Biochemist: The target is the Fe-S hydro-lyase tartrate dehydratase beta-type catalytic domain-containing protein from an Actinomycetota bacterium: MKKLKLAADKDIRSLTAGEWIELDGELIVMRDAAHKRLFSSSDPASELPISLKEKIIFYAGPTSGFVNGKGVIGPTTSARMDRYVEPMLKLGVKGFLGKGPRGKQLNRLMADNKAVYFVTAGGAAALLSKYVKEVKVLAYEDLGPEAVLSVCVEGFPAMVATDSQGRSIFEISSS

The binder is a nanobody, numbered sequentially, that starts as: QVQLQESGGGLVQAGGSLRLSCAASGNITFTEFAGWYRQAPGKEREFVAAILGFGSTEYADSVKGRFTISRDNAKNTVYLQMNSLKPEDTAVYYCASEALKYWGQGTQVTVSS

Predicted structure:
Amino acid sequence: MKKLKLAADKDIRSLTAGEWIELDGELIVMRDAAHKRLFSSSDPASELPISLKEKIIFYAGPTSGFVNGKGVIGPTTSARMDRYVEPMLKLGVKGFLGKGPRGKQLNRLMADNKAVYFVTAGGAAALLSKYVKEVKVLAYEDLGPEAVLSVCVEGFPAMVATDSQGRSIFEISSS
Amino acid sequence: QVQLQESGGGLVQAGGSLRLSCAASGNITFTEFAGWYRQAPGKEREFVAAILGFGSTEYADSVKGRFTISRDNAKNTVYLQMNSLKPEDTAVYYCASEALKYWGQGTQVTVSS
Repeated sequence: MKKLKLAADKDIRSLTAGEWIELDGELIVMRDAAHKRLFSSSDPASELPISLKEKIIFYAGPTSGFVNGKGVIGPTTSARMDRYVEPMLKLGVKGFLGKGPRGKQLNRLMADNKAVYFVTAGGAAALLSKYVKEVKVLAYEDLGPEAVLSVCVEGFPAMVATDSQGRSIFEISSS
Repeated sequence: QVQLQESGGGLVQAGGSLRLSCAASGNITFTEFAGWYRQAPGKEREFVAAILGFGSTEYADSVKGRFTISRDNAKNTVYLQMNSLKPEDTAVYYCASEALKYWGQGTQVTVSS
């Protein structure tokens, strides 16, 4: 299984839709409320204490009933954040990790911006927790479960759902 | 030589069920990825369902709750259980494996009203 070291490997453009990979490094966890607040600010580029340039956004949050730094983090339905994909790309985000199919424009946005959409093993948050090594709150602590987090992962399994050429496991052109 | 072979298609009444199978031969495996896709006349091929290396599944919204993908690694076979079939499910169904590198020949599913 190919391994992608997020801090060292700069070129995710060689990845192909349908490839199974392991992610090592930092993921920025954001879901619905965090996206809404970020893009309601007057200057999203300076809103967070870190730059989102070259980061991967993980559409996720703590699972129900186990918050307080000891819970597990699982992916959420990523299509709900479709309207924020283009603004995130303008901030320099290079990839997105989540679950499920996205809207029709996602494939074009990945191609135009040379970015990648990955999917996880779905709702198996407890299974995925073994790959999460460190969790830090970055921003929006008052949002509780929807706070912005930095998550360090090792060997985190993901599949390339849409590659940087716009090829997708969810949408296949007819020939 | 056919490397992926679908079976189980046919004619069925609306509300009925079918189970599609796809067997892989040679060195092709479904262990990391298996997917079902379909193409209706005059339309583009569309995603139906996928099963990933850790057994998680993804479905198109149009089939969610009605279709179930499963895999038997010992038989090197992937299945699509299709329940509550509708006329709009009429299509040629294709299986795919290994980063969409290998595709089957397709099996026709026709759902009559």

Structural biologist: All structures and binding effects here come from prediction, so they are plausible estimates rather than measurements.

Biochemist: The first mutant has arginine in place of Ala99 and isoleucine in place of Leu100, both in CDR3. What happens?

Structural biologist: Ala99 rests against the target's Gly18, and Leu100 against its Ile169. Computed binding goes down, and the complex cannot be modelled reliably. Either replacement could be responsible, so the starting design remains the template.

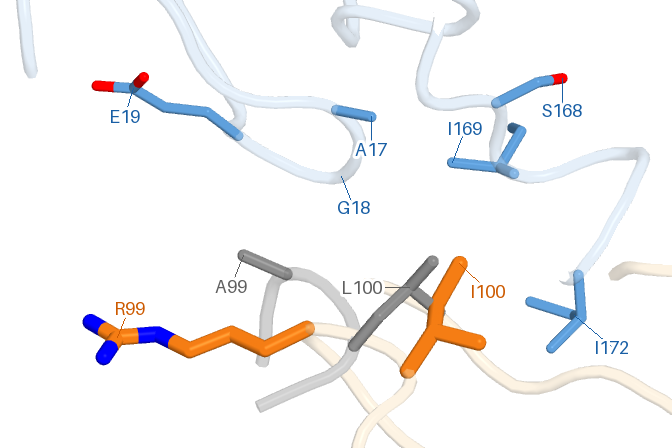
Arg99 and Ile100 near the target's Gly18 and Ile169, with old side chains gray, new ones orange and target residues blue. Dashes in these pictures mark polar contacts in a single prediction; the description keeps to bonds found in a majority of the models.

Biochemist: What about methionine in place of Phe54, in CDR2?

Structural biologist: Phe54 touches the target's Ala121, Leu127, Tyr131 and Pro157. Predicted binding is improved, making this the template. Met54 trades Leu127 for Trp20 and forms a backbone-to-backbone hydrogen bond with Ala121, as does the binder's Ser56. Losing the rigid ring may let the loop settle closer.

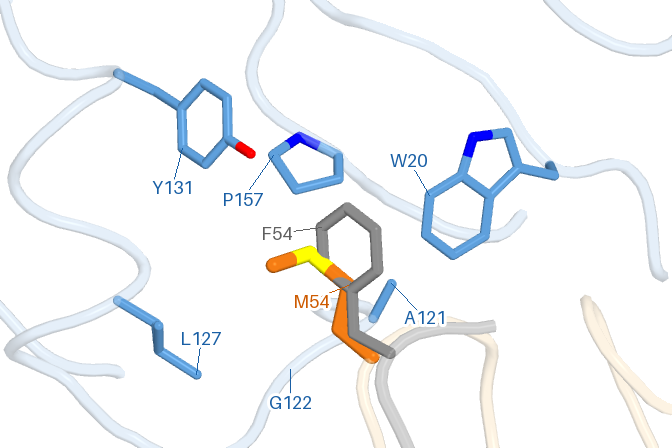
Methionine in place of Phe54, with the target's Trp20, Ala121, Leu127, Tyr131 and Pro157.

Biochemist: And isoleucine in place of Phe33, in CDR1?

Structural biologist: Phe33 lies against the target's Met159. This mutant underperforms badly in silico, with no dependable binding geometry. Aromatic rings pair well with methionine, and a shorter, branched side chain probably cannot supply the same surface.

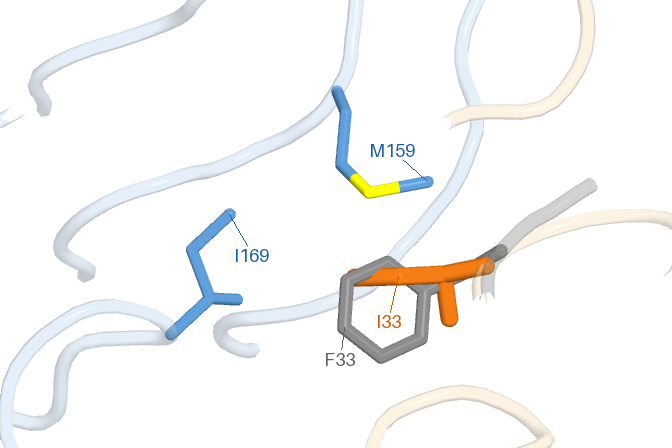
Isoleucine in place of Phe33, near the target's Met159 and Ile169.

Biochemist: Suppose CDR2 has threonine in place of Met54 and glycine in place of Ser56.

Structural biologist: Met54 contacts the target's Trp20, Ala121, Tyr131 and Pro157, and Ser56 its Ala121 and Gly122. Predicted binding is essentially unchanged, so the template stays. Thr54 keeps its neighbors except Tyr131, Gly56 only grazes Ala121, and both backbone bonds to Ala121 disappear. Those bonds appear dispensable.

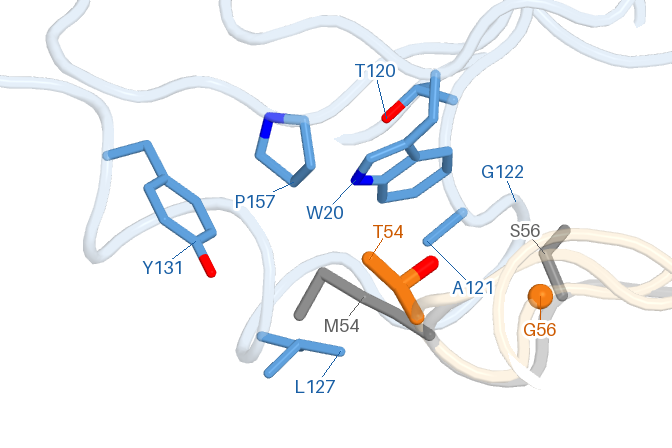
Thr54 and Gly56 beside the target's Trp20, Ala121, Gly122 and Pro157.

Biochemist: Does asparagine in place of Thr29 matter?

Structural biologist: This CDR1 threonine has no lasting contact with the target. Computed binding holds about level, and the replacement is not kept. Asn29 makes no lasting contact either, which likely explains the indifference.

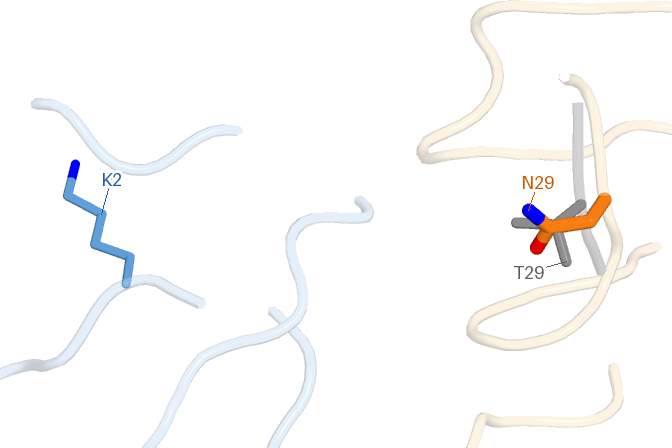
Asparagine in place of Thr29, shown with the target's Lys2.

Biochemist: How about phenylalanine in place of Tyr59, with aspartate in place of Leu100?

Structural biologist: Tyr59, in CDR2, brushes the target's Pro101, while Leu100 lightly touches its Ser168, Ile169 and Ile172. The pair is computed to be strongly unfavorable, and the binder's placement becomes uncertain. A charge beside two isoleucines could be costly, though this mutant cannot separate the replacements.

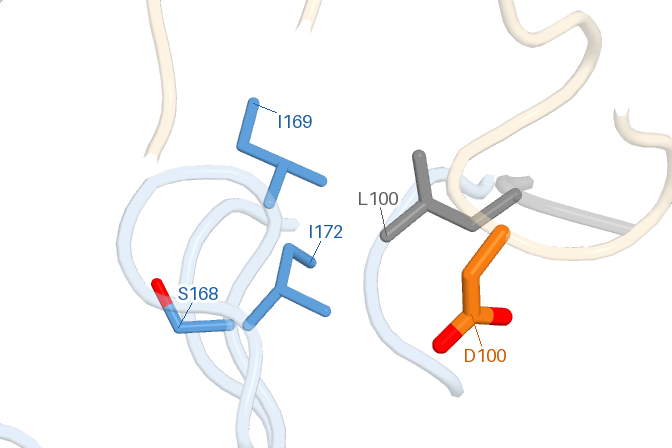
Asp100, overlaid on the template's pose, near the target's Ser168, Ile169 and Ile172.

Biochemist: What if phenylalanine in place of Tyr59 comes with serine in place of Ala99?

Structural biologist: The old residues meet the target's Pro101 and Gly18, respectively. Predicted binding is about the same, so neither replacement is adopted. Phe59 still skims Pro101, and Ser99 adds a hydrogen bond to the Gly18 backbone without evident benefit. Since Phe59 is tolerated here, Asp100 probably caused the previous loss.

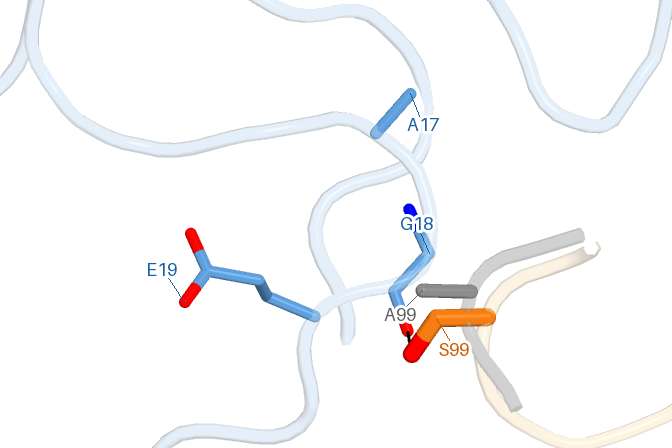
Serine in place of Ala99, beside the target's Ala17, Gly18 and Glu19.

Biochemist: What comes of isoleucine in place of Thr29 and aspartate in place of Glu58?

Structural biologist: Thr29 is off the interface. Glu58, in CDR2, hydrogen-bonds to the backbone of the target's Gly100 and leans on its Phe170. Computed binding goes down, and the template stands. Ile29 remains out of contact, while Asp58 keeps both interactions and adds a salt bridge to the target's Lys99. The contacts do not explain the decline.

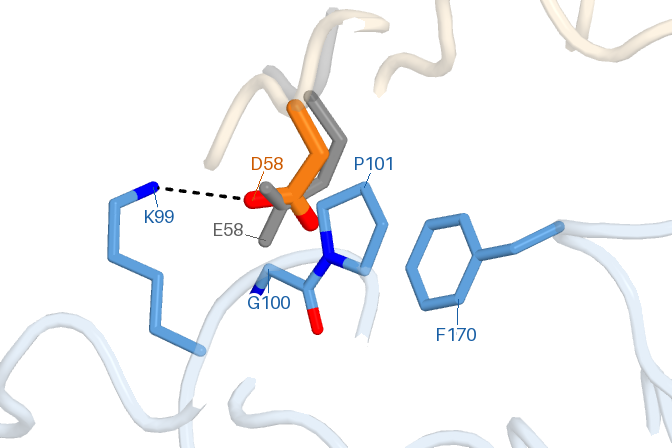
Aspartate in place of Glu58, with the target's Lys99, Gly100, Pro101 and Phe170.

Biochemist: And arginine in place of Ala99 by itself?

Structural biologist: Ala99 touches just the target's Gly18. The mutant outperforms the template in silico and takes over. Arg99 reaches the target's Glu19, and the binder's framework Glu44 now meets the target's Ser174. A long, positive side chain plausibly suits that acidic neighbor. This casts suspicion on Ile100 in the first mutant, although that one also had Phe54.

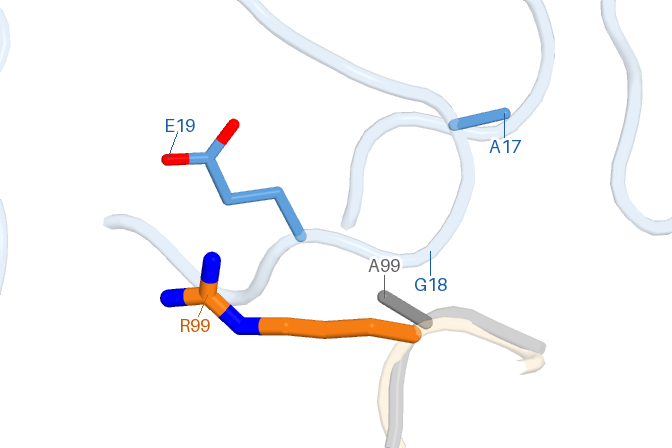
Arginine in place of Ala99, beside the target's Gly18 and Glu19.

Biochemist: What does valine in place of Arg99 do?

Structural biologist: Arg99 lies along the target's Glu19. Predicted binding is sharply reduced, and no convincing complex emerges. Lost charge seems an incomplete explanation, since alanine and serine are tolerated. Valine's branching close to the backbone may fit poorly against the target's Gly18.

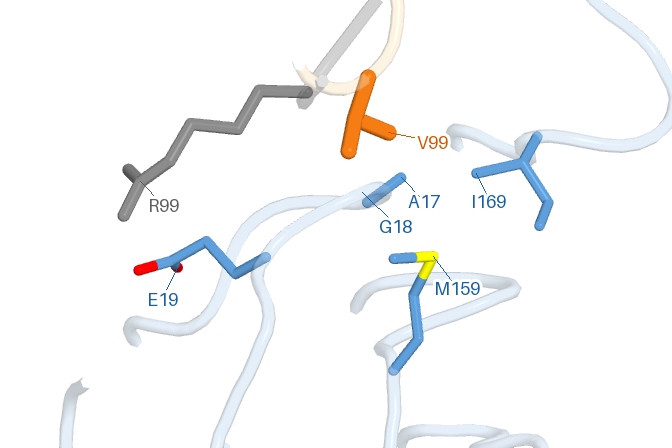
Valine in place of Arg99, near the target's Ala17, Gly18 and Glu19.

Biochemist: Take glycine in place of Met54 with valine in place of Ser56.

Structural biologist: In this template, Met54 touches the target's Trp20, Ala121, Leu127 and Pro157, and Ser56 its Ala121 and Gly122. Computed binding goes up, and both replacements carry forward. Gly54 makes only glancing contacts, while Val56 sits on Ala121 and Gly123. The binder's Gly53 gains a backbone bond with Gly122, and its Phe33 reaches Ile169. The loop may fit this glycine-rich stretch better, though neither replacement can be credited alone.

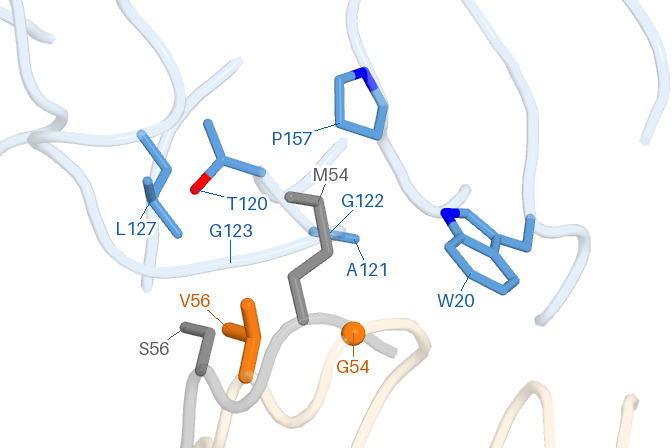
Gly54 and Val56 with the target's Trp20, Ala121, Gly122 and Gly123.

Biochemist: What about glycine in place of Thr31, in CDR1, and proline in place of Gly54?

Structural biologist: Thr31 has no persistent target contact, and Gly54 grazes the target's Trp20, Gly122 and Gly123. The pair is computed to be favorable and gives the new template. Gly31 stays clear of the target, and Pro54 touches it only lightly. The binder's Arg99 gains a backbone bond with Gly18 and its Glu58 meets Pro101, while hydrogen bonds to the target's Gly122 and Gly100 vanish. Altered loop shape or stiffness may be the reason, from either replacement.

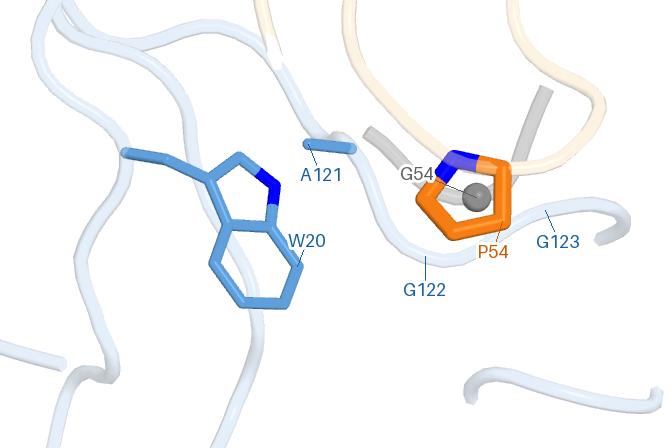
Proline in place of Gly54, near the target's Trp20, Ala121 and Gly123.

Biochemist: How does isoleucine in place of Glu32 fare with lysine in place of Arg99?

Structural biologist: Glu32, in CDR1, rests on the target's Trp20. Arg99 by now contacts the target's Thr16, bonds to the Gly18 backbone and forms a salt bridge with Glu19. Predicted binding is improved, and this becomes the template. Ile32 touches both Trp20 and Met1, while Lys99 keeps arginine's contacts except the salt bridge. A nonpolar side chain plausibly suits tryptophan and methionine better than a carboxylate, but its contribution is not isolated.

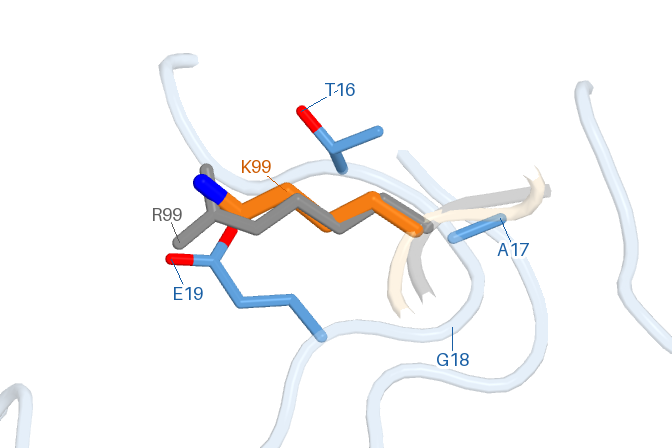
Lysine in place of Arg99, with the target's Thr16, Gly18 and Glu19.

Biochemist: And leucine in place of Phe33, with isoleucine in place of Pro54?

Structural biologist: Phe33 now spans the target's Gly18, Met159 and Ile169, while Pro54 skims its Trp20, Ala121 and Gly123. Computed binding goes down steeply. Leu33 retains only Met159, and the binder's Tyr37 loses its packing against Ile169. Ile54 contacts Trp20 and Gly122 and bonds to the Ala121 backbone. The missing ring is the likelier cause, though Ile54 may contribute.

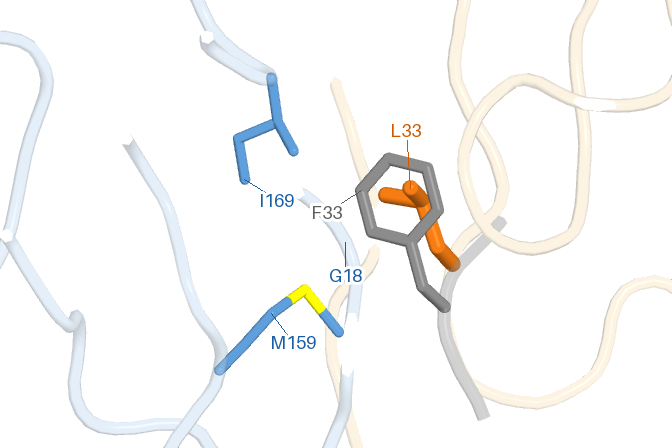
Leucine in place of Phe33, near the target's Gly18, Met159 and Ile169.

Biochemist: What about valine in place of Phe33, with Pro54 retained?

Structural biologist: The ring again starts out against the target's Gly18, Met159 and Ile169. The replacement is computed to be highly unfavorable, leaving no trustworthy model of the complex. Like isoleucine and leucine, valine probably cannot fill the ring's space.

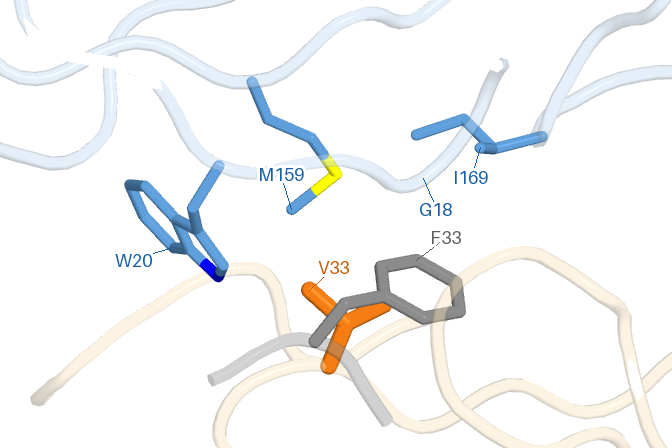
Valine in place of Phe33, with the target's Gly18, Trp20, Met159 and Ile169.

Biochemist: Which design comes out best overall?

Structural biologist: The one carrying Gly31, Ile32, Pro54, Val56 and Lys99. It far outperforms the starting design in silico, and its interface is predicted with confidence: QVQLQESGGGLVQAGGSLRLSCAASGNITFGIFAGWYRQAPGKEREFVAAILGPGVTEYADSVKGRFTISRDNAKNTVYLQMNSLKPEDTAVYYCASEKLKYWGQGTQVTVSS

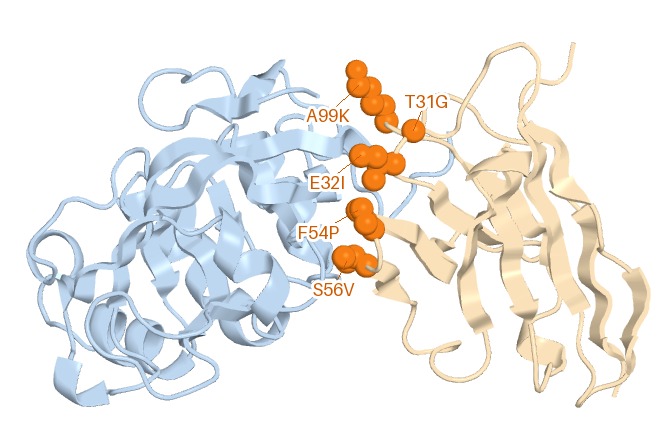
The final complex, with the target pale blue, the binder pale orange and side chains that differ from the start as orange spheres.

Biochemist: So what does this target want from a binder?

Structural biologist: The predictions favor a largely nonpolar face, with the binder's aromatic Phe33 against the target's Met159 and Ile169. Around it, the preferred design puts Ile32 on the target's Trp20 and Met1, Leu52 on its Val119 and Met159, and compact Val56 on Ala121 through Gly123. Position 54 needs little bulk. Position 99 does best with a long, positive side chain beside the target's Glu19.

The framework contributes too, although it is never varied. The binder's Tyr37 hydrogen-bonds to the target's Ile169 backbone, its Arg45 and Trp103 meet Ile172, and its Phe47 joins Glu58 against Phe170.

The predictions argue against aliphatic replacements for Phe33 and valine at 99, and less certainly against isoleucine or aspartate at 100 and aspartate at 58. An added hydrogen bond or salt bridge does not by itself ensure better predicted binding.